# Shaping a minibinder against thioredoxin

Thioredoxin is a small redox protein that uses a pair of cysteines to reduce disulfide bonds in other proteins. The target here was a thioredoxin from Gammaproteobacteria, and the site was a patch beside those cysteines, built mostly from loops.

Target sequence: MNKIIELTEQNFKNKVLQSKNFFLVDFWAPWCNPCKILAPILEEIAEEYSNISIGKVNIEEYSNIAPMYSIRSIPTLLLFYNSEVLATKVGAISKIQLKEFLDEHIKKNIKTS

The starting design was a helical minibinder of 85 residues: RRRRRRRSARELVRIALRIIRAEDDEEYERAARRFERLYASLVDAGGNDKDVRRLYSYFLGYRNPRGEYLEDFRDAAERLRRRLQ

Backbone model:
């Protein structure tokens, strides 16, 4: 099982912003049922995509990160690349939708480099 | 400093209740944006009040779809309101 990283205020810069990979960040809370639907899908994606790092921010425990990125609701996925937010996806989505989202944005950024 | 944070927390509660009562999308979005900005400002000022964080977390749950976790959001606002009286 490829690990999904617990992101905190202390490690976010080092893990996400300084990453050389595409980094998918999931903003979630333990009581959030749509977030629970998304969690197993993220585990599957982590196993299938070796070129994407995945992390989760528990917004109840680490309350400073979501405001910094103007998170409007949970769950929200942010895709980071080169220290910047490349794309945003709001709401629980299917595995197929998540793969389409990732493939679209990764393809665009590989092609233009 | 404590006095400013208390005033900000009271205003946050007021805005939360306005969000819950909003009857059109424009009123809702305006109130939600005010809530976001005020919370960010409070955090930037060093605010880490547990009840405020709890209110914020249910605010984010309330918004997708709108009305999700309404009772939890309302309860968090009322709990904080009572504490600040």
């Amino acid at each position: 099982m490829n690990k999904i990283i617990e992101l905190t205020e202390q490690n976010f810069k080092n893990k996400v912003l300084q990453s050389k990979n595409f980094f998918l960040v999931d903003f979630w809370a333990p009581w959030c049922n749509p977030c629970k639907i998304l969690a197993p899908i993220l585990e599957e994606i982590a196993e299938e995509y070796s070129n994407i790092s995945i992390g989760k921010v528990n917004i109840e425990e680490y309350s400073n990160i979501a405001p910094m990125y103007s998170i409007r609701s949970i769950p929200t996925l942010l895709l980071f690349y080169n220290s910047e937010v490349l794309a945003t996806k709001v709401g629980a989505i299917s595995k197929i939708q998540l793969k389409e989202f990732l493939d679209e944005h990764i393809k665009k950024n590989i092609k233009t480099s | 400093r404590r006095r400013r944070r208390r005033r900000s927390a009271r205003e946050l509660v007021r805005i939360a209740l306005r969000i819950i009562r909003a009857e059109d999308d424009e009123e809702y979005e305006r109130a939600a944006r005010r809530f976001e900005r005020l919370y960010a400002s409070l955090v930037d000022a060093g605010g880490n009040d547990k009840d405020v964080r709890r209110l914020y977390s249910y605010f984010l749950g309330y918004r997708n779809p709108r009305g999700e976790y309404l009772e939890d959001f309302r309860d968090a606002a009322e709990r904080l309101r009572r504490r600040l009286q």

The binder's third helix lay across the target's W31, I59 and I74, an aromatic ring and branched hydrocarbon side chains. Its second helix reached the target's P67 and positively charged R72, while its fourth met the target's W31 and N33.

Everything said here about structures and binding comes from computational prediction, not measurement. Each candidate was made from the best design so far, called the parent, and compared with it.

## The surface around the target's W31

G61A, applied to the starting design, yielded a binder predicted to be tighter. The glycine, in the binder's third helix, had only grazed the target's W31 and I74, whereas alanine's methyl group settled against both. The binder's E36 also gained a salt bridge to the target's R72. Alanine probably filled a small hydrophobic gap, and it generally steadies a helix better than glycine does. This candidate became the parent.

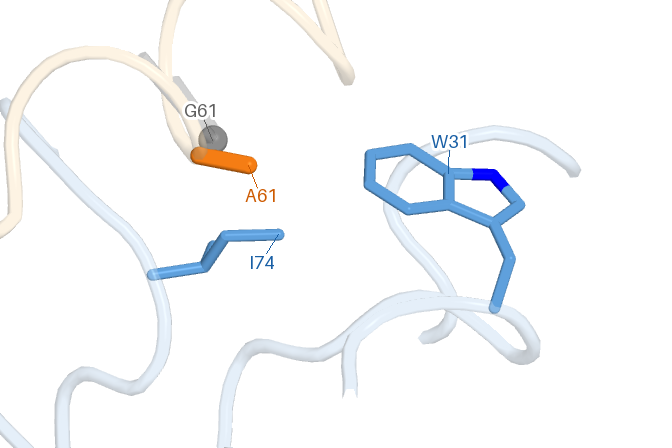
G61A beside the target's W31 and I74, with the old side chain in gray, the new one in orange and target residues in blue. These views use one predicted model apiece and draw its polar contacts as dashes; some don't hold up in repeat predictions, and the text doesn't count them.

According to the prediction, the candidate with S57Q and Y69E bound far worse than the parent. The binder's S57 had nestled against the target's W31, I59 and E60, while its Y69 had leaned on the target's W31 and hydrogen bonded to the backbone of W31 and N33. No reliable bound arrangement emerged for the candidate. Glutamine may have been too long, or glutamate a poor substitute for an aromatic ring, but the two effects could not be separated. Neither edit was kept.

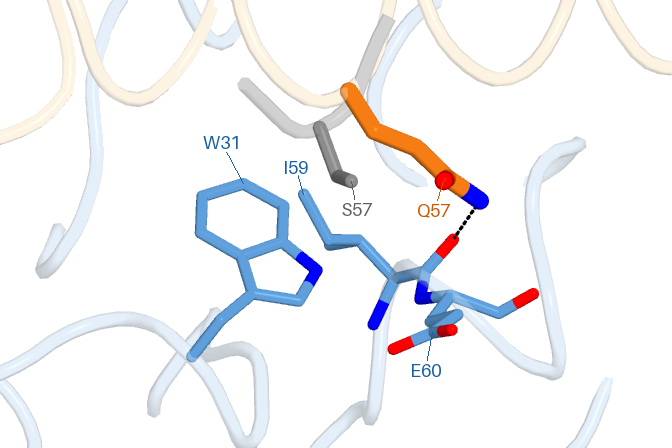
S57Q with the target's W31, I59 and E60.

## Facing the target's R72

With E36Y installed, the design proved a far inferior binder in the prediction. The edit removed the second-helix glutamate that paired with the target's R72, and the binder could no longer be placed with confidence. Losing that charge pair may have been costly in this parent, though there were no trustworthy new contacts to confirm it. The parent stayed as it was.

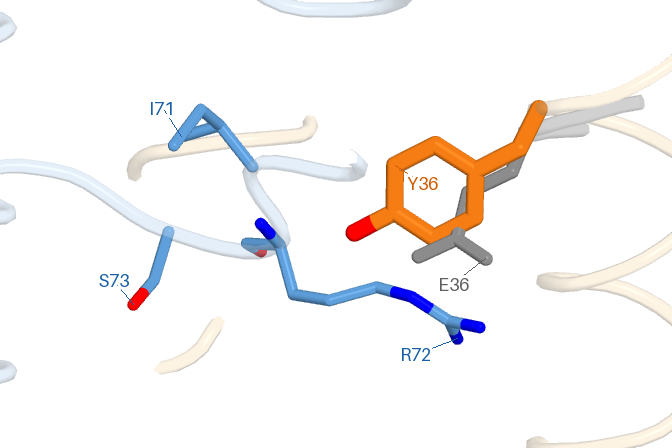
E36Y with the target's I71, R72 and S73.

With R63Q introduced, the computed affinity fell sharply. The binder's R63 had rested against the target's R72 and hydrogen bonded to its backbone, despite their shared positive charge. Glutamine kept the hydrogen bond but lost the packing, and the binder's R33 now sat near the target's R72 instead. The edit seemingly gave up useful contact without escaping the repulsion, and it was discarded.

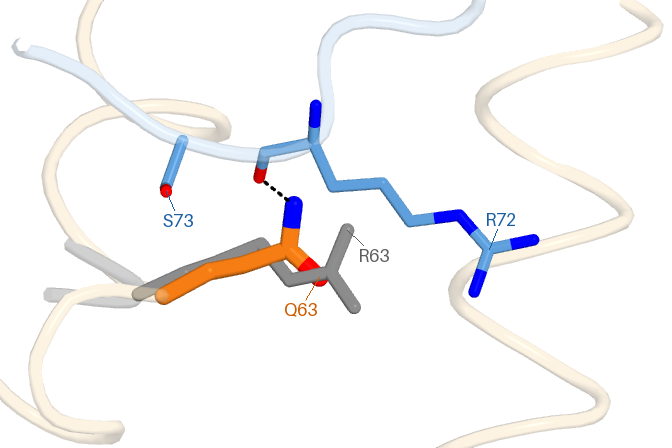
R63Q with the target's R72 and S73.

## Along the third helix and its adjoining loop

S57A and N64Y together yielded a tighter predicted binder. At binder position 57, alanine kept serine's contacts with the target's W31, I59 and E60 while offering a less polar surface. The binder's N64 had merely skimmed the target's S73 to P75, V90 and G91, whereas the larger tyrosine pressed against V90 and G91. The salt bridge between the binder's E36 and the target's R72 disappeared. Better hydrophobic packing at either position could explain the gain, and both edits were carried forward.

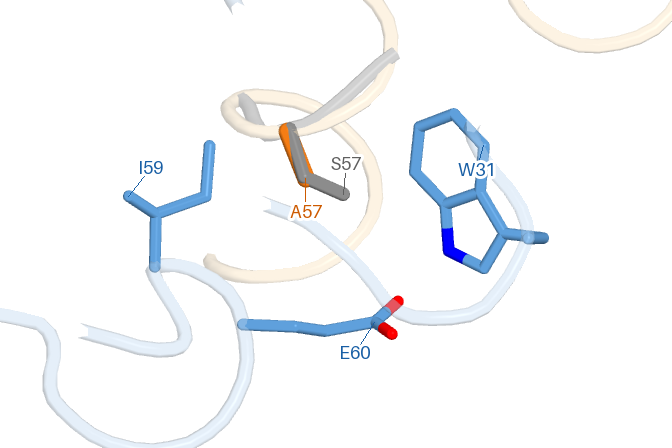
S57A with the target's W31, I59 and E60.

The N48A candidate was predicted to bind better than the parent. This binder loop residue only brushed the target's S63, as asparagine or as alanine, so its own contacts did not explain the result. The binder's R53 did gain contact with the target's E60, suggesting an indirect adjustment of the third helix. The edit was kept.

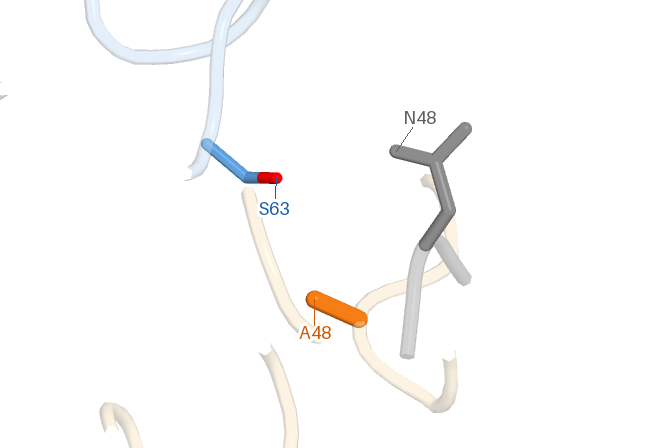
N48A with the target's S63.

## Charges around the rim

With R33E and E78R installed, the modelled design was a superior binder. Neither position, in the binder's second and fourth helices respectively, held a steady contact with the target before or after. Reversing the charge at binder position 33 might have made the neighborhood more welcoming to the target's R72, but neither edit was tested alone. Both entered the parent.

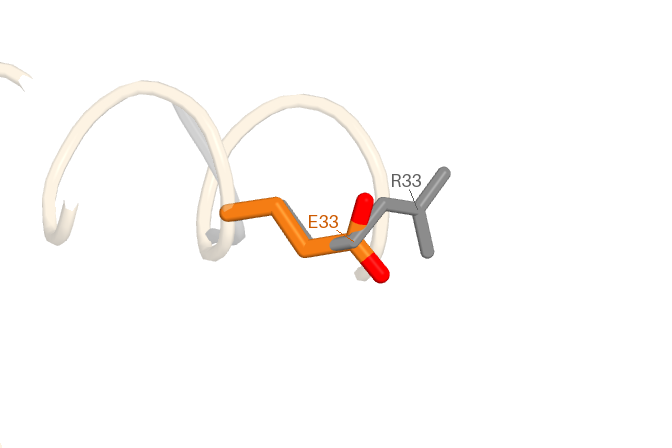
R33E on the binder, with no target residue close enough to draw.

With D25E and E36Y introduced, the predicted affinity held about steady. Binder position 25 made no lasting target contact either way. The binder's E36 by now only grazed the target's I71 and R72, whereas tyrosine lay against R72 and hydrogen bonded to its backbone. Among other shifts, that arginine switched its salt bridge from the binder's E29 to E33 and lost its packing with the binder's R63. Gains and losses may have cancelled, and the parent was retained.

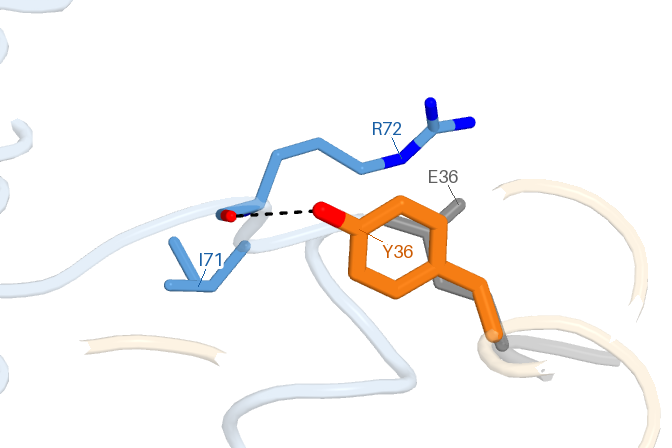
E36Y with the target's I71 and R72.

D24S and G67E yielded a binder expected to be looser. Neither the loop position 24 nor the fourth-helix position 67 of the binder touched the target consistently, before or after. Nearby, the binder's Y69 gained contact with the target's P34 but lost its hydrogen bond to the backbone of the target's W31. A disturbed fourth helix is one possible explanation. Both edits were dropped.

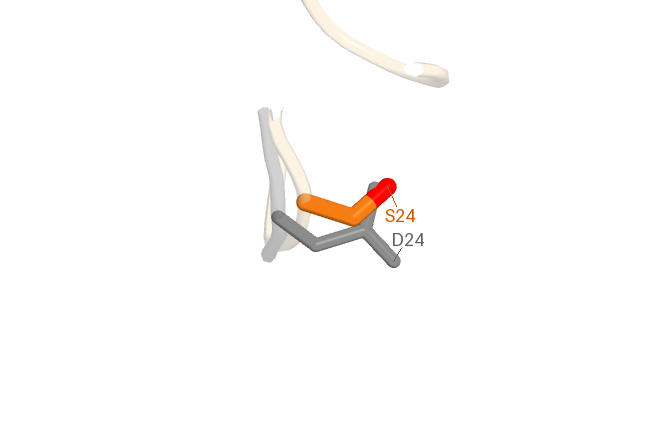
D24S on the binder, with no target residue near enough to be shown.

## The center of the interface and its flanks

According to the prediction, the candidate with Y39H and Y69W bound far worse than the parent. The binder's Y39 had covered the target's P67, and its Y69 had combined packing on the target's W31 with backbone hydrogen bonds. The candidate had no dependable pose and was set aside. Histidine is smaller and more polar than tyrosine, and tryptophan is bulkier and lacks the hydroxyl, so either might have spoiled the fit.

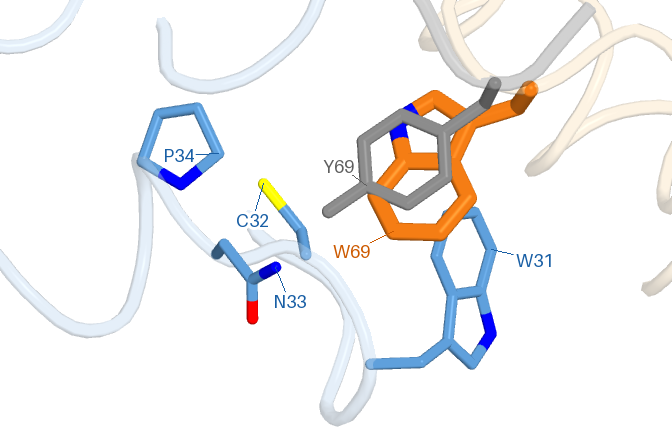
Y69W with the target's W31, C32, N33 and P34.

With L60I and Y69N installed, the design was computed to be a far inferior binder. The binder's L60 had sat among the target's I59, I71, R72, S73 and I74, its backbone hydrogen bonded to that of I74. No convincing complex was predicted after the change. Isoleucine branches closer to the backbone and could have upset this arrangement, but asparagine also removed the ring at binder position 69, leaving the cause uncertain. The parent stood.

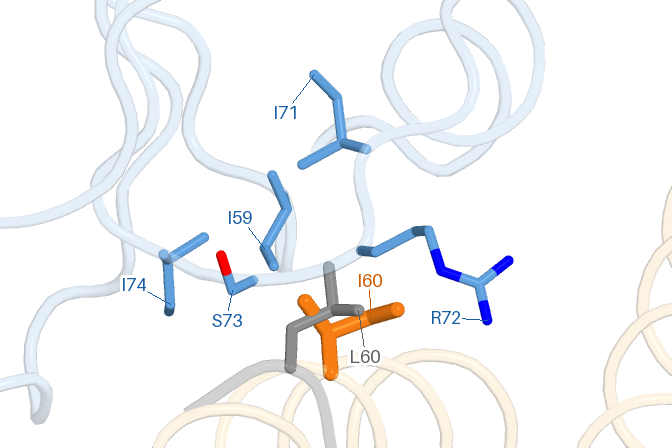
L60I with the target's I59 and I71 through I74.

With E29G introduced, the modelled affinity fell. The binder's E29 had formed a salt bridge with the target's R72, and glycine offered no steady contact in its place. The lost attraction probably mattered, and glycine may also have loosened the second helix. The edit was not kept.

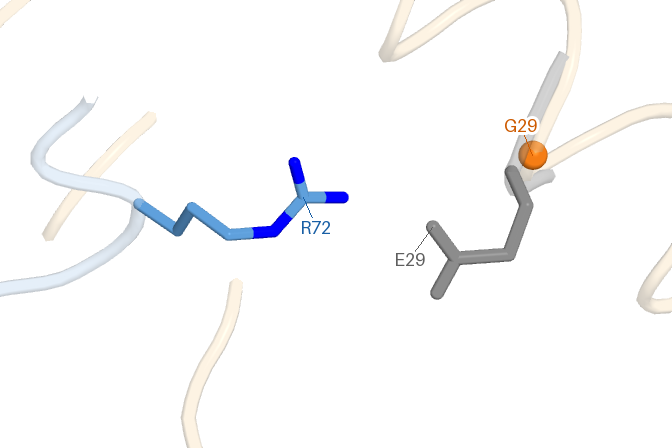
E29G with the target's R72.

L60Y alone yielded a far looser predicted binder. Leucine's close fit between the target's I59 and its I71 to I74 loop gave way to an uncertain placement of the whole binder. This single edit suggested that the space could not accommodate a long, rigid ring with a polar tip. Leucine stayed.

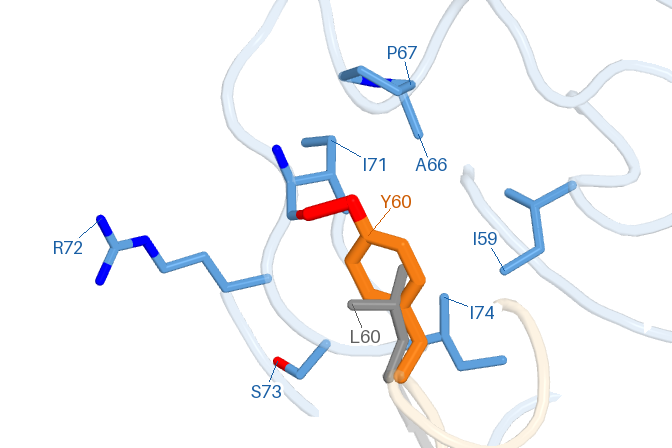
L60Y with the target's I59, A66, P67 and I71 through I74.

The candidate carrying E36Y and L60D was predicted to bind far worse than the parent. The binder's E36 had made only glancing contact, whereas its L60 had been closely surrounded by target residues, and neither replacement could be positioned reliably. Aspartate was the likelier culprit, since burying a charge against isoleucines is costly and this parent had tolerated E36Y alongside D25E. The pair was rejected.

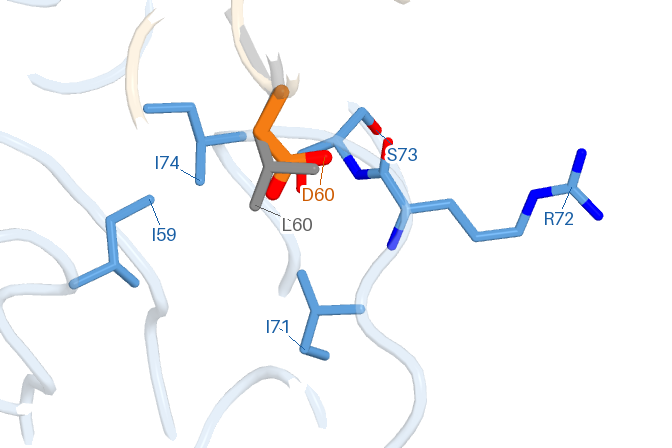
L60D, laid onto the parent's pose, with the target's I59 and I71 through I74.

## The target's loops at either side

With E36Y and P65A installed, the design proved a superior binder in the prediction. Where glutamate had hardly reached the target's I71 and R72, tyrosine rested against R72 and hydrogen bonded to its backbone. That arginine again traded the binder's E29 for E33, and the binder's R63 moved its packing to the target's S73. Binder position 65 had no steady target contact in either form, but its neighbor Y64 gained contact with the target's P34, while the binder's Y56 lost contact with the target's A66.

Removing proline may have let the binder's loop settle differently. E36Y had been harmful alone in an earlier parent and neutral with D25E, so its value apparently depended on the surrounding sequence. Both edits were carried forward.

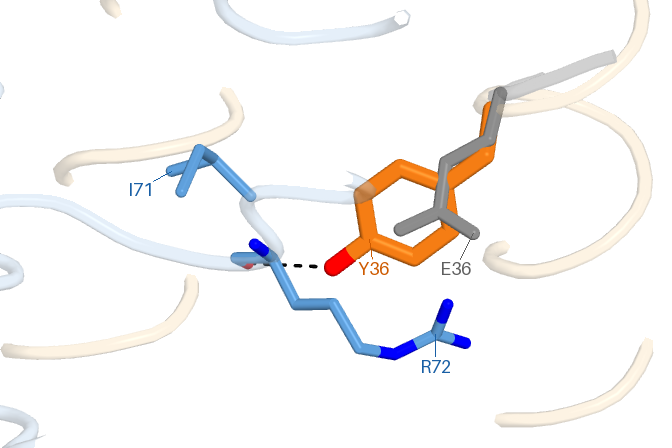
E36Y beside the target's I71 and R72.

With Y64L and Y69H introduced, the predicted affinity fell. The binder's Y64 had touched the target's P34, P75 and G91 and hydrogen bonded to the backbone of A92, whereas leucine met the target's S73 and V90 without that bond. Histidine at binder position 69 still lay on the target's W31 but lost P34 and the backbone bond to N33. New contacts from the binder's Y56 to the target's I59, A66 and I71 apparently did not compensate, and both tyrosines were retained.

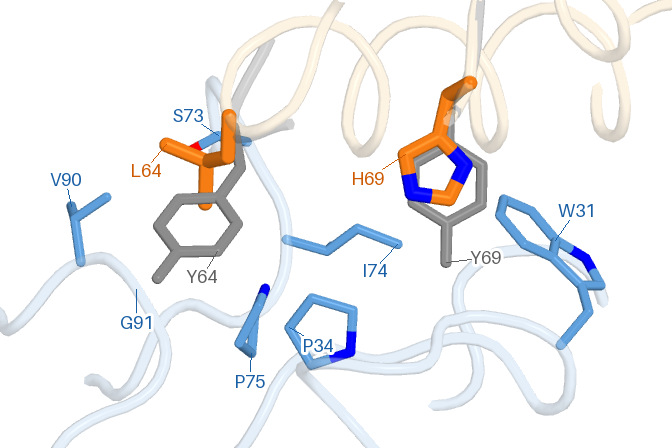
Y64L and Y69H with the target's W31, P34, S73, I74, P75, V90 and G91.

## What this thioredoxin wants from a binder

The best design overall combined R33E, E36Y, N48A, S57A, G61A, N64Y, P65A and E78R. It was predicted to bind far better than the starting design, with a confidently modelled interface.

Final sequence: RRRRRRRSARELVRIALRIIRAEDDEEYERAAERFYRLYASLVDAGGADKDVRRLYAYFLAYRYARGEYLEDFRDAARRLRRRLQ

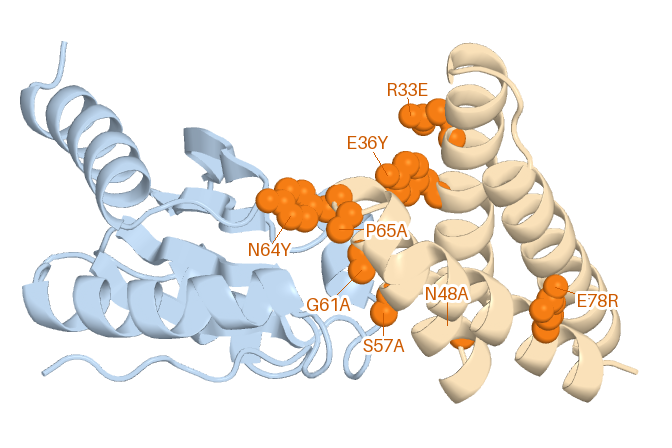
The whole final complex, with the target in pale blue, the binder in pale orange and side chains that differ from the start as orange spheres.

At the center, the predictions favored a compact hydrophobic face on the binder's third helix. Leucine at binder position 60 fitted against the target's I59 and R72 to I74, with a backbone hydrogen bond to I74. Alanines at binder positions 57 and 61 sat close against the target's W31, although only the benefit at 61 was shown by a single edit.

Around that center, the favored design used tyrosines. The binder's Y39 covered the target's P67, and its Y36, Y64 and Y69 each combined packing with a hydrogen bond to the target's backbone, though Y36 suited only some backgrounds. Near the target's R72, the predictions favored an acidic partner on the binder, first E29 and later E33, and preferred arginine to glutamine at binder position 63 despite the like charge.

The predictions argued against a bulky ring at binder position 60, probably against a charge there too, and against removing the glutamate paired with the target's R72. Every candidate that replaced the binder's Y69 also fared worse, always alongside another edit, so keeping that tyrosine was the better-supported choice.